# Reading a minibinder's interface with TelA

The target is the toxic anion resistance protein TelA, or possibly one domain of it. Its site is a helical surface where nonpolar side chains alternate with polar and charged ones.

Target sequence: MSKINETGEAKNLANFEILITYVIGFGAIYKPSRASISVGNMQGQLVKAKDVVNELHVVLASWSNAVAAREIEFKPLRGLSTRLLNALKATDTPLQIIENVATINRKLQGKRASAKLTEEEKSALAAEGKAVNQISVSQRGYNNMLDHFDKLVKLLASIPQYKPNETELKVATLTLLYTKLQQLSMAVVATEIELSNVRLLRNELMYNLETGVVATAQDAKTYVKSVFGAGSAQYKQVSGLIFKMAK

Starting binder sequence: RIEEEIKKLIKKLEKVEDKLKAAIKRIKKLAKNPKASKEAKRAATKEIKELMKEIRKLMKEIEKLIKEQ

The predicted pose of the binder on its target:
């Protein structure tokens, strides 16, 4: 079961490095006319591929941290909204105005798992085409909560009787909290975009059918087979190095 | 006086937040464009980081003033 946690591209890169090492050891007989499988080109490919895989790990960690930080800071929001409504009820604000805040509070308390997509959201998902895995239900839930909280804070700011003495209930403090939650939500979006960009670059460097590491490694193995022969010790060394395409 | 300074800083904060929202929209468009350059994507990411840093600085200033109230 530890094999499931090992990435296929880590194996591809390790095997590519081993392949290059064997090819260097073959000496001057390894002299392909095809520039893409030259020792120099393969060494350059290895460096670029290692760099992008490292960048992918760094960005994955940033994304994971951003997701966790958002979850932690949104947890108390529903409870705070109820406190804000109760604080307003304790003033001499007209009941009709209090009901406006109560309506927003009910929306903040709403169903987490019942995210019905708007027609605009449905159209955007359909326009993406094939598989719809890019927008998570949890991301939409946080965006909805953030929107409702923004409206709640602005409505409270407009109510002259809402002047709590408690620092954590003051409009200025709530504005800072909104800003913090907004930044946490945006950090998730920004890191998701960065992650997508690094994944595209990794796919190109590793798995391009003509120029990727896997393709280059397979071409080099074929060249070794042709020059040294299928039964040669040299080919036997490299034939055991497996290179797998993504997914 | 303190309240006036807090309101002034909140207005400044809101302006920076609008810039950040616009920057996020721009990087989303760049991410969908397969021909967008690597440099353009990196510049957009840098802009977002700088705006978030400015927002955090403003938040600290506002928080300090709230505590003095």
């Amino acid at each position: 079961m530890s094999k499931i946690n090992e990435t296929g591209e880590a194996k591809n890169l390790a095997n590519f490095e081993i392949l290059i090492t064997y090819v260097i050891g073959f000496g001057a007989i390894y002299k392909p006319s095809r520039a893409s499988i030259s020792v120099g080109n393969m060494q350059g490919q290895l460096v670029k591929a290692k760099d992008v895989v490292n960048e992918l790990h760094v960005v994955l960690a940033s994304w994971s941290n951003a997701v966790a930080a958002r979850e932690i800071e949104f947890k108390p929001l529903r409870g705070l909204s109820t406190r804000l409504l109760n604080a307003l009820k304790a003033t001499d604000t007209p009941l009709q105005i209090i009901e406006n805040v109560a309506t927003i509070n009910r929306k903040l308390q709403g169903k987490r798992a019942s995210a019905k997509l708007t027609e605009e959201e449905k159209s955007a998902l359909a326009a993406e085409g094939k598989a719809v895995n890019q927008i998570s239900v949890s991301q939409r839930g946080y965006n909805n909560m953030l929107d409702h909280f923004d409206k709640l804070v602005k409505l409270l700011a407009s109510i002259p009787q809402y002047k709590p003495n408690e620092t954590e209930l003051k409009v200025a403090t709530l504005t800072l909290l909104y800003t913090k939650l907004q930044q946490l939500s945006m950090a998730v979006v920004a890191t998701e975009i960065e992650l997508s960009n690094v994944r595209l670059l990794r796919n190109e460097l590793m798995y391009n059918l003509e120029t990727g590491v896997v393709a280059t490694a397979q071409d080099a193995k074929t060249y070794v087979k042709s020059v040294f022969g299928a039964g040669s010790a040299q080919y036997k060394q490299v034939s055991g190095l497996i290179f797998k395409m993504a997914k | 006086r303190i309240e006036e300074e807090i309101k002034k800083l909140i207005k400044k904060l809101e302006k920076v937040e609008d810039k950040l929202k616009a920057a996020i929209k721009r990087i989303k468009k760049l991410a969908k464009n397969p021909k967008a350059s690597k440099e353009a994507k990196r510049a957009a990411t840098k802009e977002i980081k700088e705006l978030m840093k400015e927002i955090r600085k403003l938040m600290k200033e506002i928080e300090k003033l709230i505590k003095e109230q």

The 69-residue binder lays two helices along the target stretch from Ala172 to Asn197. Every structure and effect on binding described here comes from computation, not experiment. Each design mutates the incumbent, the best binder so far, and is compared with it. Target residues are marked as such; all others are the binder's.

## Design 1: Met52→Phe

Met52, in helix 2, rests against target Met186 and Ala187 and makes a backbone hydrogen bond with target Gln183. What does an aromatic ring do here?

Prediction: Binding strengthens greatly, and this design becomes the incumbent. Phe52 packs against all three residues. Its hydrogen bond disappears, as does one from Glu17 to target Thr179, so the gain probably comes from a broad, rigid ring covering a largely nonpolar patch.

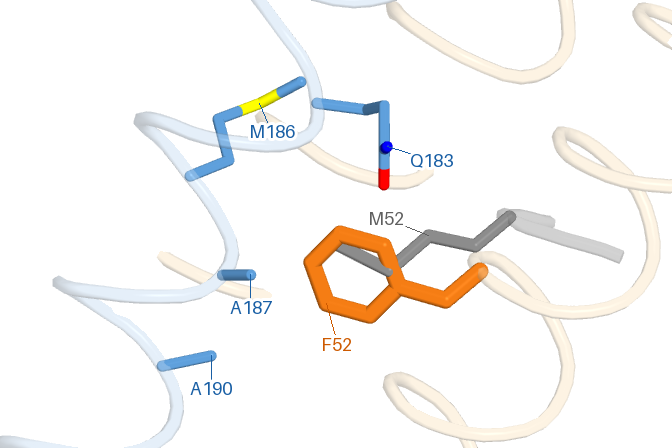
Met52→Phe beside target Gln183, Met186, Ala187 and Ala190, with the old side chain gray, the new one orange and target residues blue. Only one of the repeated predictions is pictured each time, with dashes for its possible hydrogen bonds; the description keeps to bonds found in a majority of the models.

## Design 2: Leu13→Arg, Leu20→Tyr, Thr45→Ile, Phe52→Tyr

In helix 1, Leu13 touches target Thr179 and Leu20 target Met186. In helix 2, Thr45 meets target Glu194 and Phe52 covers the patch around target Ala187. How does this combination fare?

Prediction: It is a far poorer predicted binder, with no reliable placement on the target. Burying a charge or hydroxyl groups may be costly, but no single mutation can be blamed.

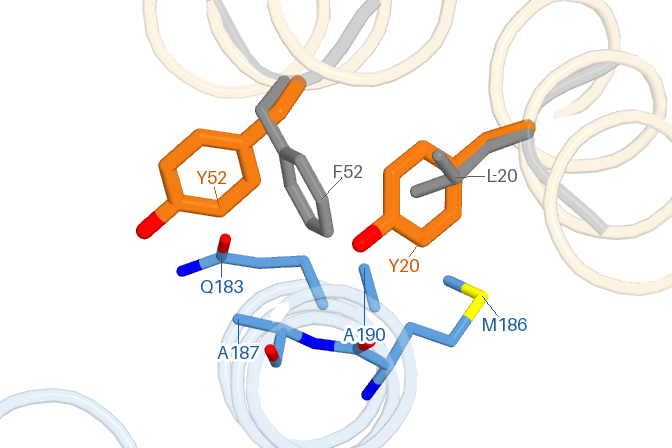
Phe52→Tyr and Leu20→Tyr, overlaid on the incumbent's pose, near target Gln183, Met186 and Ala187.

## Design 3: Glu14→Phe, Thr45→Tyr, Lys49→Gln, Arg56→Asn

Glu14 (helix 1) and Arg56 (helix 2) have no steady partners. Also in helix 2, Thr45 touches target Glu194 and Lys49 forms a salt bridge with it. What follows from replacing all four?

Prediction: The predicted effect is positive, and all four carry forward. Phe14 reaches target Thr175, Tyr45 lies against target Glu194, and Asn56 hydrogen-bonds to target Gln183. Together these apparently outweigh the salt bridge that Gln49 gives up.

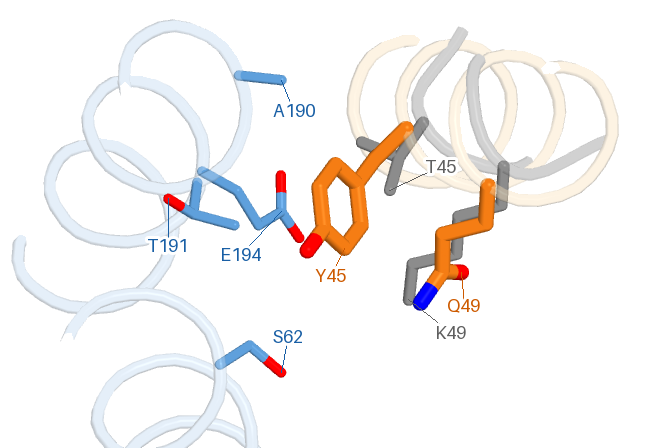
Thr45→Tyr and Lys49→Gln near target Ala190, Thr191 and Glu194.

## Design 4: Ile10→Val, Lys38→Asn, Tyr45→Phe, Ile66→Thr

Ile10 in helix 1 touches target Thr175. Along helix 2, Lys38, Tyr45 and Ile66 meet target Leu201, Glu194 and Ala172, respectively. What happens with smaller side chains?

Prediction: Expected binding is essentially unchanged, so the incumbent stays. Val10 moves to target Leu176, Asn38 keeps its partner, and Phe45 adds target Ala190 and Thr191. Thr66 loses contact, and Glu17, Met59 and Glu63 shed some packing. Gains and losses may cancel.

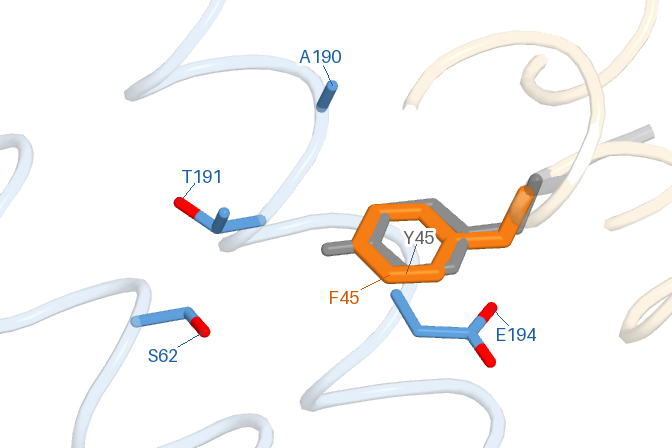
Tyr45→Phe beside target Ala190, Thr191 and Glu194.

## Design 5: Lys21→Ser

Lys21, in helix 1, only grazes target Gln182 and Met186. Does its long side chain matter?

Prediction: The design is expected to be a much weaker binder. Ser21 still brushes target Met186, while the distant salt bridge from Arg42 to target Glu55 disappears. Local contacts do not explain so large an effect, though serine's low helix propensity could contribute.

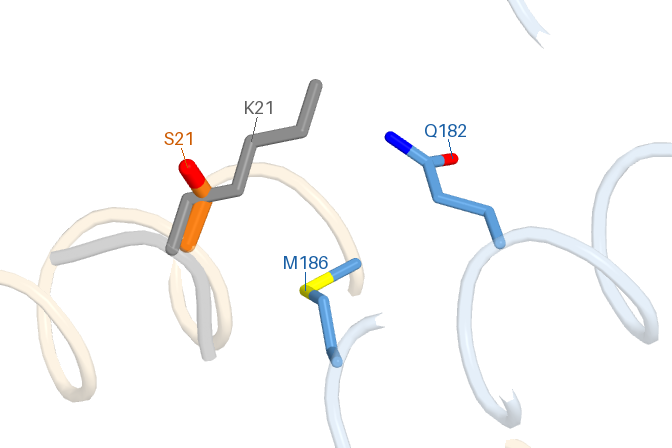
Lys21→Ser near target Gln182 and Met186.

## Design 6: Arg42→Met

Arg42, in helix 2, forms a salt bridge with target Glu55. How does a long, neutral side chain compare?

Prediction: This mutation is predicted to weaken binding sharply. Met42 finds no steady partner. Tyr45 gains a hydrogen bond to target Asn197, but Lys38, Lys41 and Phe52 lose packing on target Leu201, Asn197 and Met186, respectively. The bridge may anchor this end of the helix.

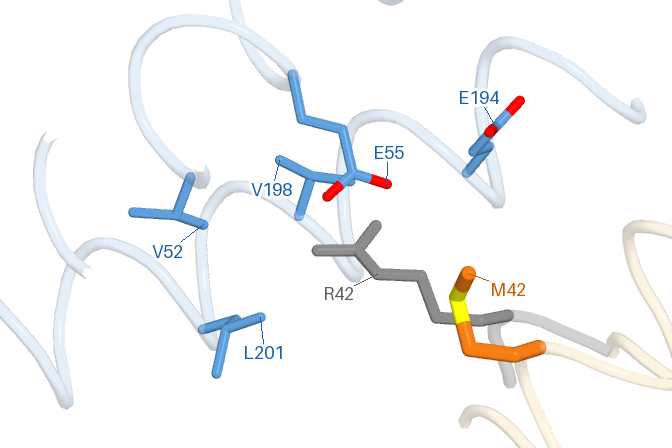
Arg42→Met near target Val52, Glu55 and Leu201.

## Design 7: Phe14→Asn, Glu17→Ala, Lys28→Val, Ile62→Met

Phe14, Glu17 and Lys28 line helix 1, touching target Thr175, Thr179 and Ile193 in turn. Ile62 in helix 2 meets target Leu176. What is the net effect?

Prediction: It is strongly negative. Met62 adds target Ala172, but Asn14 disengages, Ala17 and Val28 make only glancing contact, and Lys38 and Lys41 lose their packing. The shortened side chains probably leave helix 1 poorly seated.

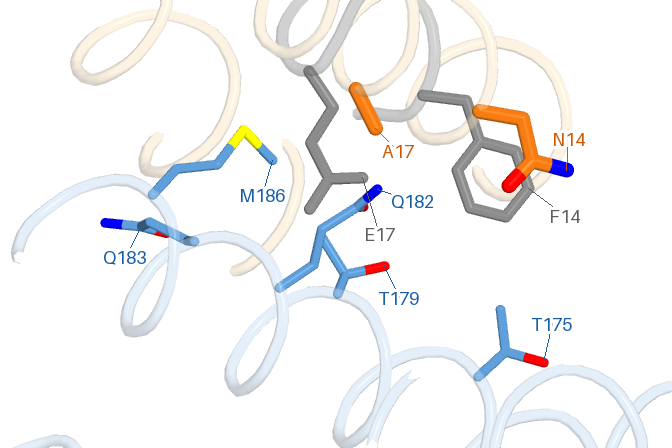
Glu17→Ala and Phe14→Asn near target Thr175, Thr179, Gln182 and Met186.

## Design 8: Glu17→Pro, Glu63→Ala

Glu17 in helix 1 lies against target Thr179, and Glu63 in helix 2 against target Leu176. What comes of exchanging these acids?

Prediction: A much poorer predicted binder results. Pro17 touches target Gln182, Ala63 scarcely reaches its partner, and Phe52 loses target Met186. Proline lacks the backbone hydrogen-bond donor a helix needs, so distortion is plausible, although this pair does not isolate it.

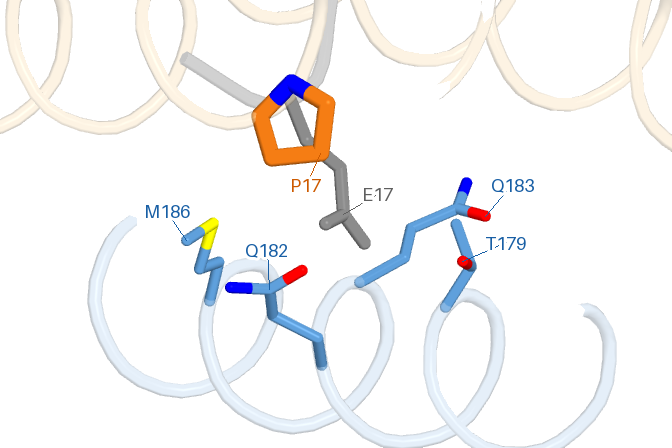
Glu17→Pro near target Thr179, Gln182 and Met186.

## Design 9: Tyr45→Arg, Phe52→Lys

On helix 2, Tyr45 meets target Glu194, and Phe52 covers target Gln183, Met186 and Ala187. How do positive charges compare with these rings?

Prediction: Expected binding is far weaker, and no dependable pose emerges. Arginine could pair with the target glutamate, but lysine faces a patch with no acid to offset its charge, making it the likelier culprit.

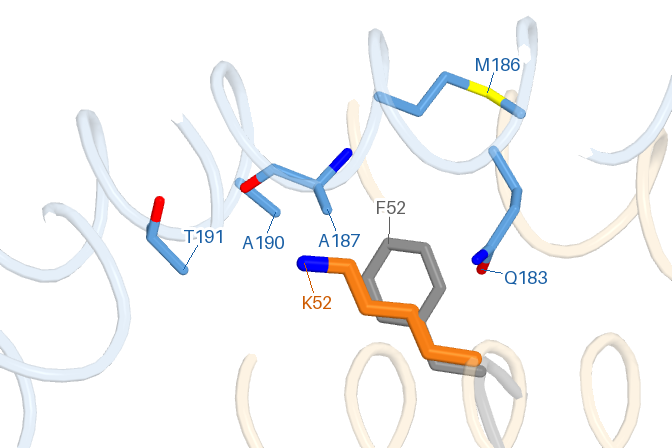
Phe52→Lys, overlaid on the incumbent's pose, near target Gln183, Met186 and Ala187.

## Design 10: Phe14→Asn, Glu63→Lys, Ile66→Phe, Gln69→Leu

Phe14 in helix 1 touches target Thr175, while Glu63 and Ile66 in helix 2 meet target Leu176 and Ala172. Gln69, in the tail, skims target Lys170. How does this end of the interface respond?

Prediction: The predicted effect is strongly negative, and the binder's position becomes uncertain. Losing the Phe14 ring or placing Lys63 near target Lys180 might contribute, but the causes cannot be separated.

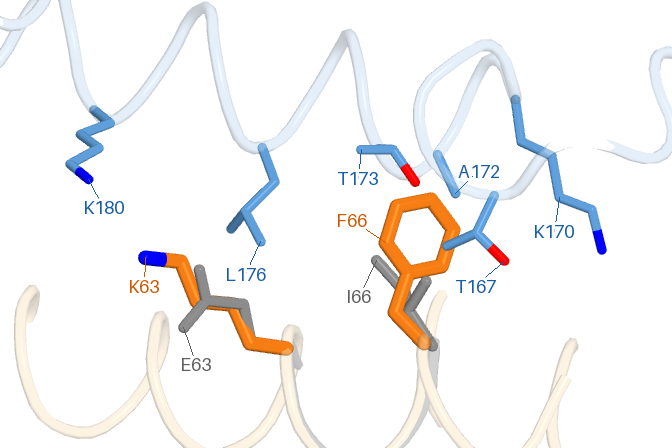
Ile66→Phe and Glu63→Lys, overlaid on the incumbent's pose, near target Ala172, Leu176 and Lys180.

## Design 11: Lys21→Glu, Ile27→Leu, Tyr45→Arg, Gln69→Leu

In helix 1, Lys21 grazes target Gln182 and Met186, and Ile27 touches target Ile193. Tyr45 in helix 2 meets target Glu194, and the terminal Gln69 skims target Lys170. Which way does binding move?

Prediction: The design is expected to be a far weaker binder. Arg45 forms a salt bridge with target Glu194, Leu69 settles against target Lys170, and Leu27 keeps its partner. However, Glu21 remains marginal, Lys38 and Lys41 lose their packing, and the Arg42 bridge breaks. The new contacts apparently cannot compensate.

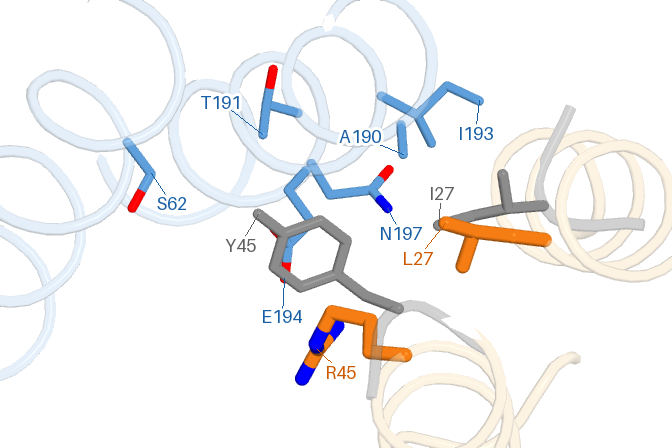
Tyr45→Arg and Ile27→Leu near target Ile193, Glu194 and Asn197.

## Design 12: Arg42→Glu, Tyr45→Ile

Arg42 pairs with target Glu55, and Tyr45, a turn further along helix 2, rests on target Glu194. What do a reversed charge and a branched side chain bring?

Prediction: Together they are predicted to weaken binding greatly. Ile45 keeps its partner, but Glu42 has none and Lys41 leaves target Asn197. An acid facing an acidic surface probably trades attraction for repulsion.

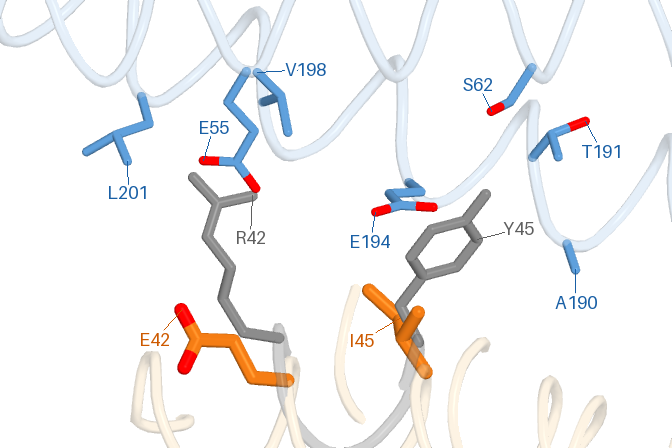
Tyr45→Ile and Arg42→Glu near target Glu55 and Glu194.

## Design 13: Lys21→Leu, Lys28→Tyr

In helix 1, Lys21 brushes target Gln182 and Met186, and Lys28 lies against target Ile193. How do more hydrophobic side chains fare?

Prediction: This is a much poorer predicted binder. Leu21 packs against target Met186 and Tyr28 against target Ile193, so contacts offer no explanation. The removal of positive charge might matter.

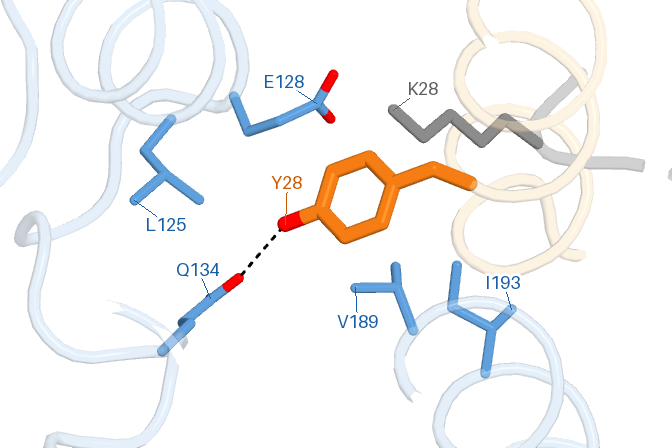
Lys28→Tyr near target Glu128, Val189 and Ile193.

## Design 14: Glu63→Tyr, Ile66→Phe

Near the end of helix 2, Glu63 touches target Leu176 and Ile66 target Ala172. What do aromatic rings do here?

Prediction: The predicted effect is large and negative. Phe66 reaches target Ala172 and Thr173, but Tyr63 has no steady contact and the distant Lys41 loses target Asn197. The added bulk may disturb how the helix sits.

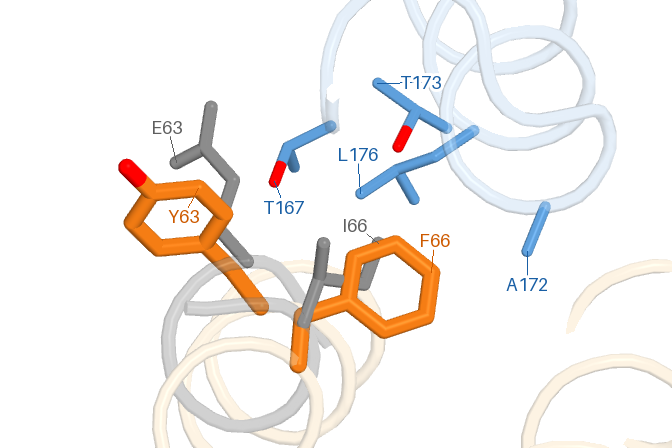
Ile66→Phe and Glu63→Tyr near target Ala172, Thr173 and Leu176.

## Design 15: Arg42→Lys

Arg42 in helix 2 bridges to target Glu55. Is lysine, with the same charge, equivalent?

Prediction: The design is expected to be a weaker binder, though the loss is smaller than with methionine. Lys42 makes no steady contact and Lys41 leaves target Asn197, while Tyr45 gains hydrogen bonds to target Asn197 and the backbone of target Glu194. Charge probably helps, but the bridge seems to need arginine's reach and forked tip.

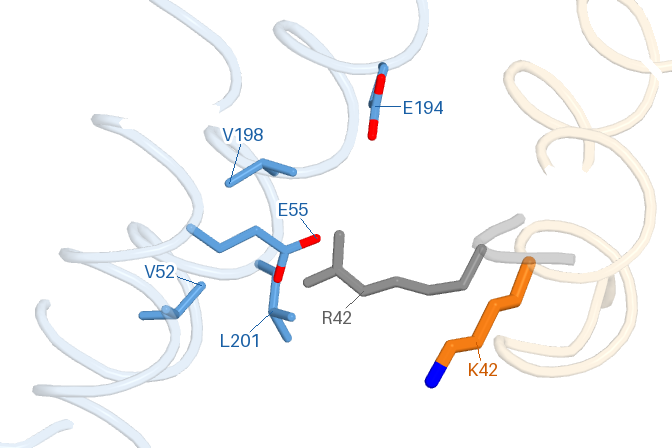
Arg42→Lys near target Val52, Glu55 and Leu201.

## Design 16: Glu17→Asp, Ile27→Arg

In helix 1, Glu17 touches target Thr179 and Ile27 target Ile193. What follows from a shorter acid and an added positive charge?

Prediction: Expected binding weakens sharply, and the binder shifts. Asp17 bridges to target Lys154 and hydrogen-bonds to target Tyr178 and Gln182, but sits near the like-charged target Asp150. Arg27 hardly reaches target Ile193, and Ile10 and Phe14 leave target Thr175. The new polar contacts seem a poor exchange for the original packing.

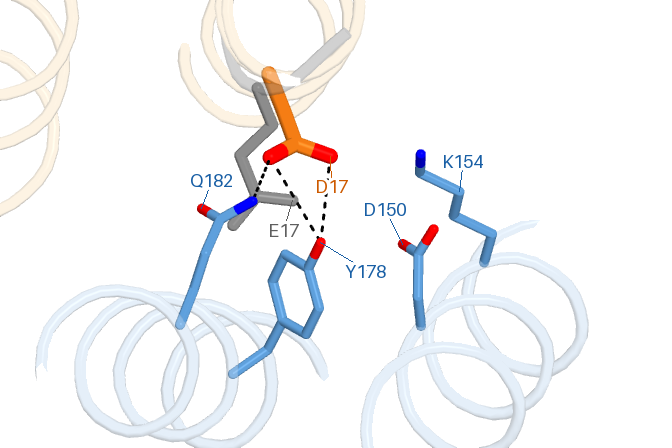
Glu17→Asp, with the incumbent overlaid on the new pose, near target Asp150, Lys154, Tyr178 and Gln182.

## Design 17: Ile27→Thr, Ile62→Arg

Ile27 in helix 1 meets target Ile193, and Ile62 in helix 2 meets target Leu176. How do polar replacements behave?

Prediction: They make a far poorer predicted binder, with no trustworthy pose. Both mutations disturb hydrophobic pairings, toward opposite ends of the site, and either could be responsible.

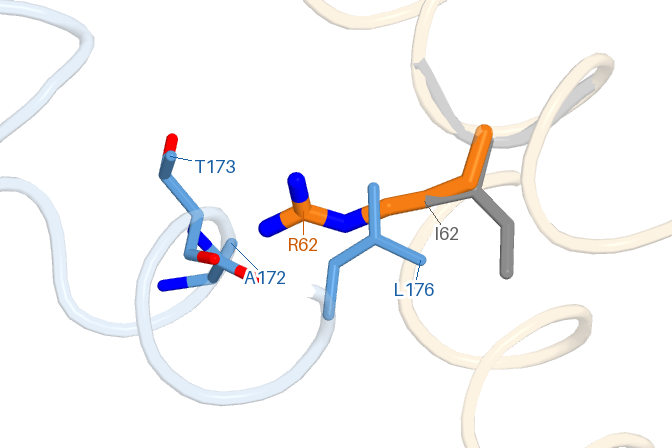
Ile62→Arg, overlaid on the incumbent's pose, near target Ala172, Thr173 and Leu176.

## Design 18: Leu13→Val, Met59→Phe

Leu13 in helix 1 and Met59 in helix 2 both touch target Thr179, and Met59 also meets target Leu176 and Lys180. What happens when one shrinks and the other grows?

Prediction: The pair is predicted to strengthen binding and is kept. Val13 holds its contact, Phe59 adds target Gln183, Phe14 spreads onto target Tyr178 and Thr179, and Glu17 reaches target Met186. Asn56 loses its hydrogen bond, and Glu63 and Ile66 lose some packing. Valine may make room for the ring, though neither mutation is tested alone.

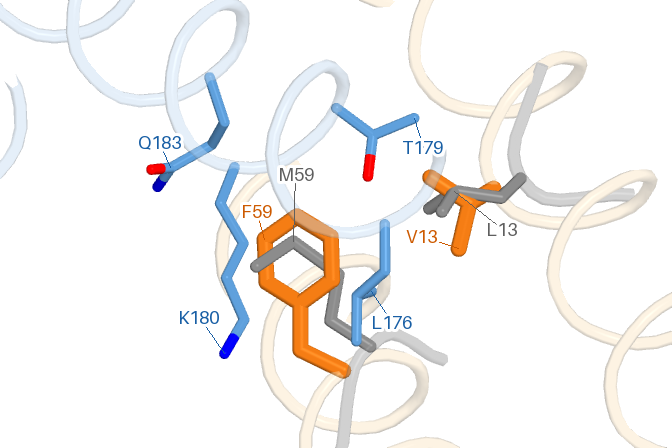
Met59→Phe and Leu13→Val near target Leu176, Thr179, Lys180 and Gln183.

## What TelA wants from a binder

Design 18 is the best overall, with a confidently modelled interface and far stronger predicted binding than the start. It carries Leu13→Val, Glu14→Phe, Thr45→Tyr, Lys49→Gln, Met52→Phe, Arg56→Asn and Met59→Phe.

Final binder sequence: RIEEEIKKLIKKVFKVEDKLKAAIKRIKKLAKNPKASKEAKRAAYKEIQELFKEINKLFKEIEKLIKEQ

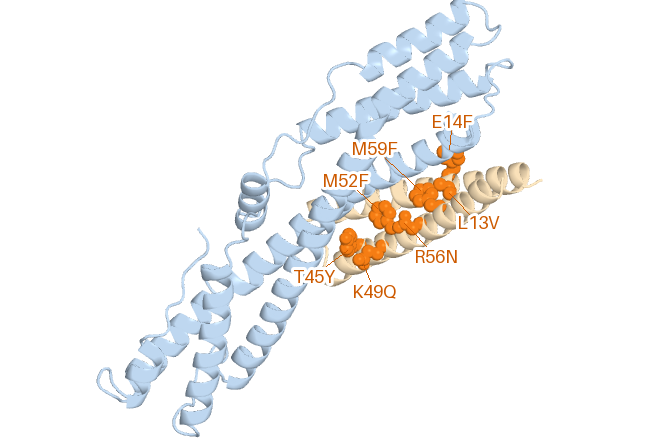
The final complex, with the target pale blue, the binder pale orange and side chains that differ from the start as orange spheres.

The predictions favor aromatic packing along the target helix. Phe52, over target Gln183, Met186, Ala187 and Ala190, has the clearest support. Phe14, Tyr45 and Phe59 arrive with other mutations, so their individual worth is less certain, and position 45 appears to accept phenylalanine too. Aliphatic side chains complete the surface: Leu20 and Ile24 on target Met186, Ile27 on target Ile193, and Ile62 on target Leu176.

Among charged residues, the predictions favor arginine at 42, which pairs with target Asp51 and Glu55 in the final model. They also favor keeping Lys21, for unclear reasons, along with Glu17 and Glu63, the latter now bridging to target Lys180.

On the evidence of combined mutations, they disfavor polar or charged groups at 27, 52 and 62, proline or short side chains at 17, and paired rings at 63 and 66. A new salt bridge or hydrophobic contact is no guarantee of better predicted binding, especially when established contacts give way.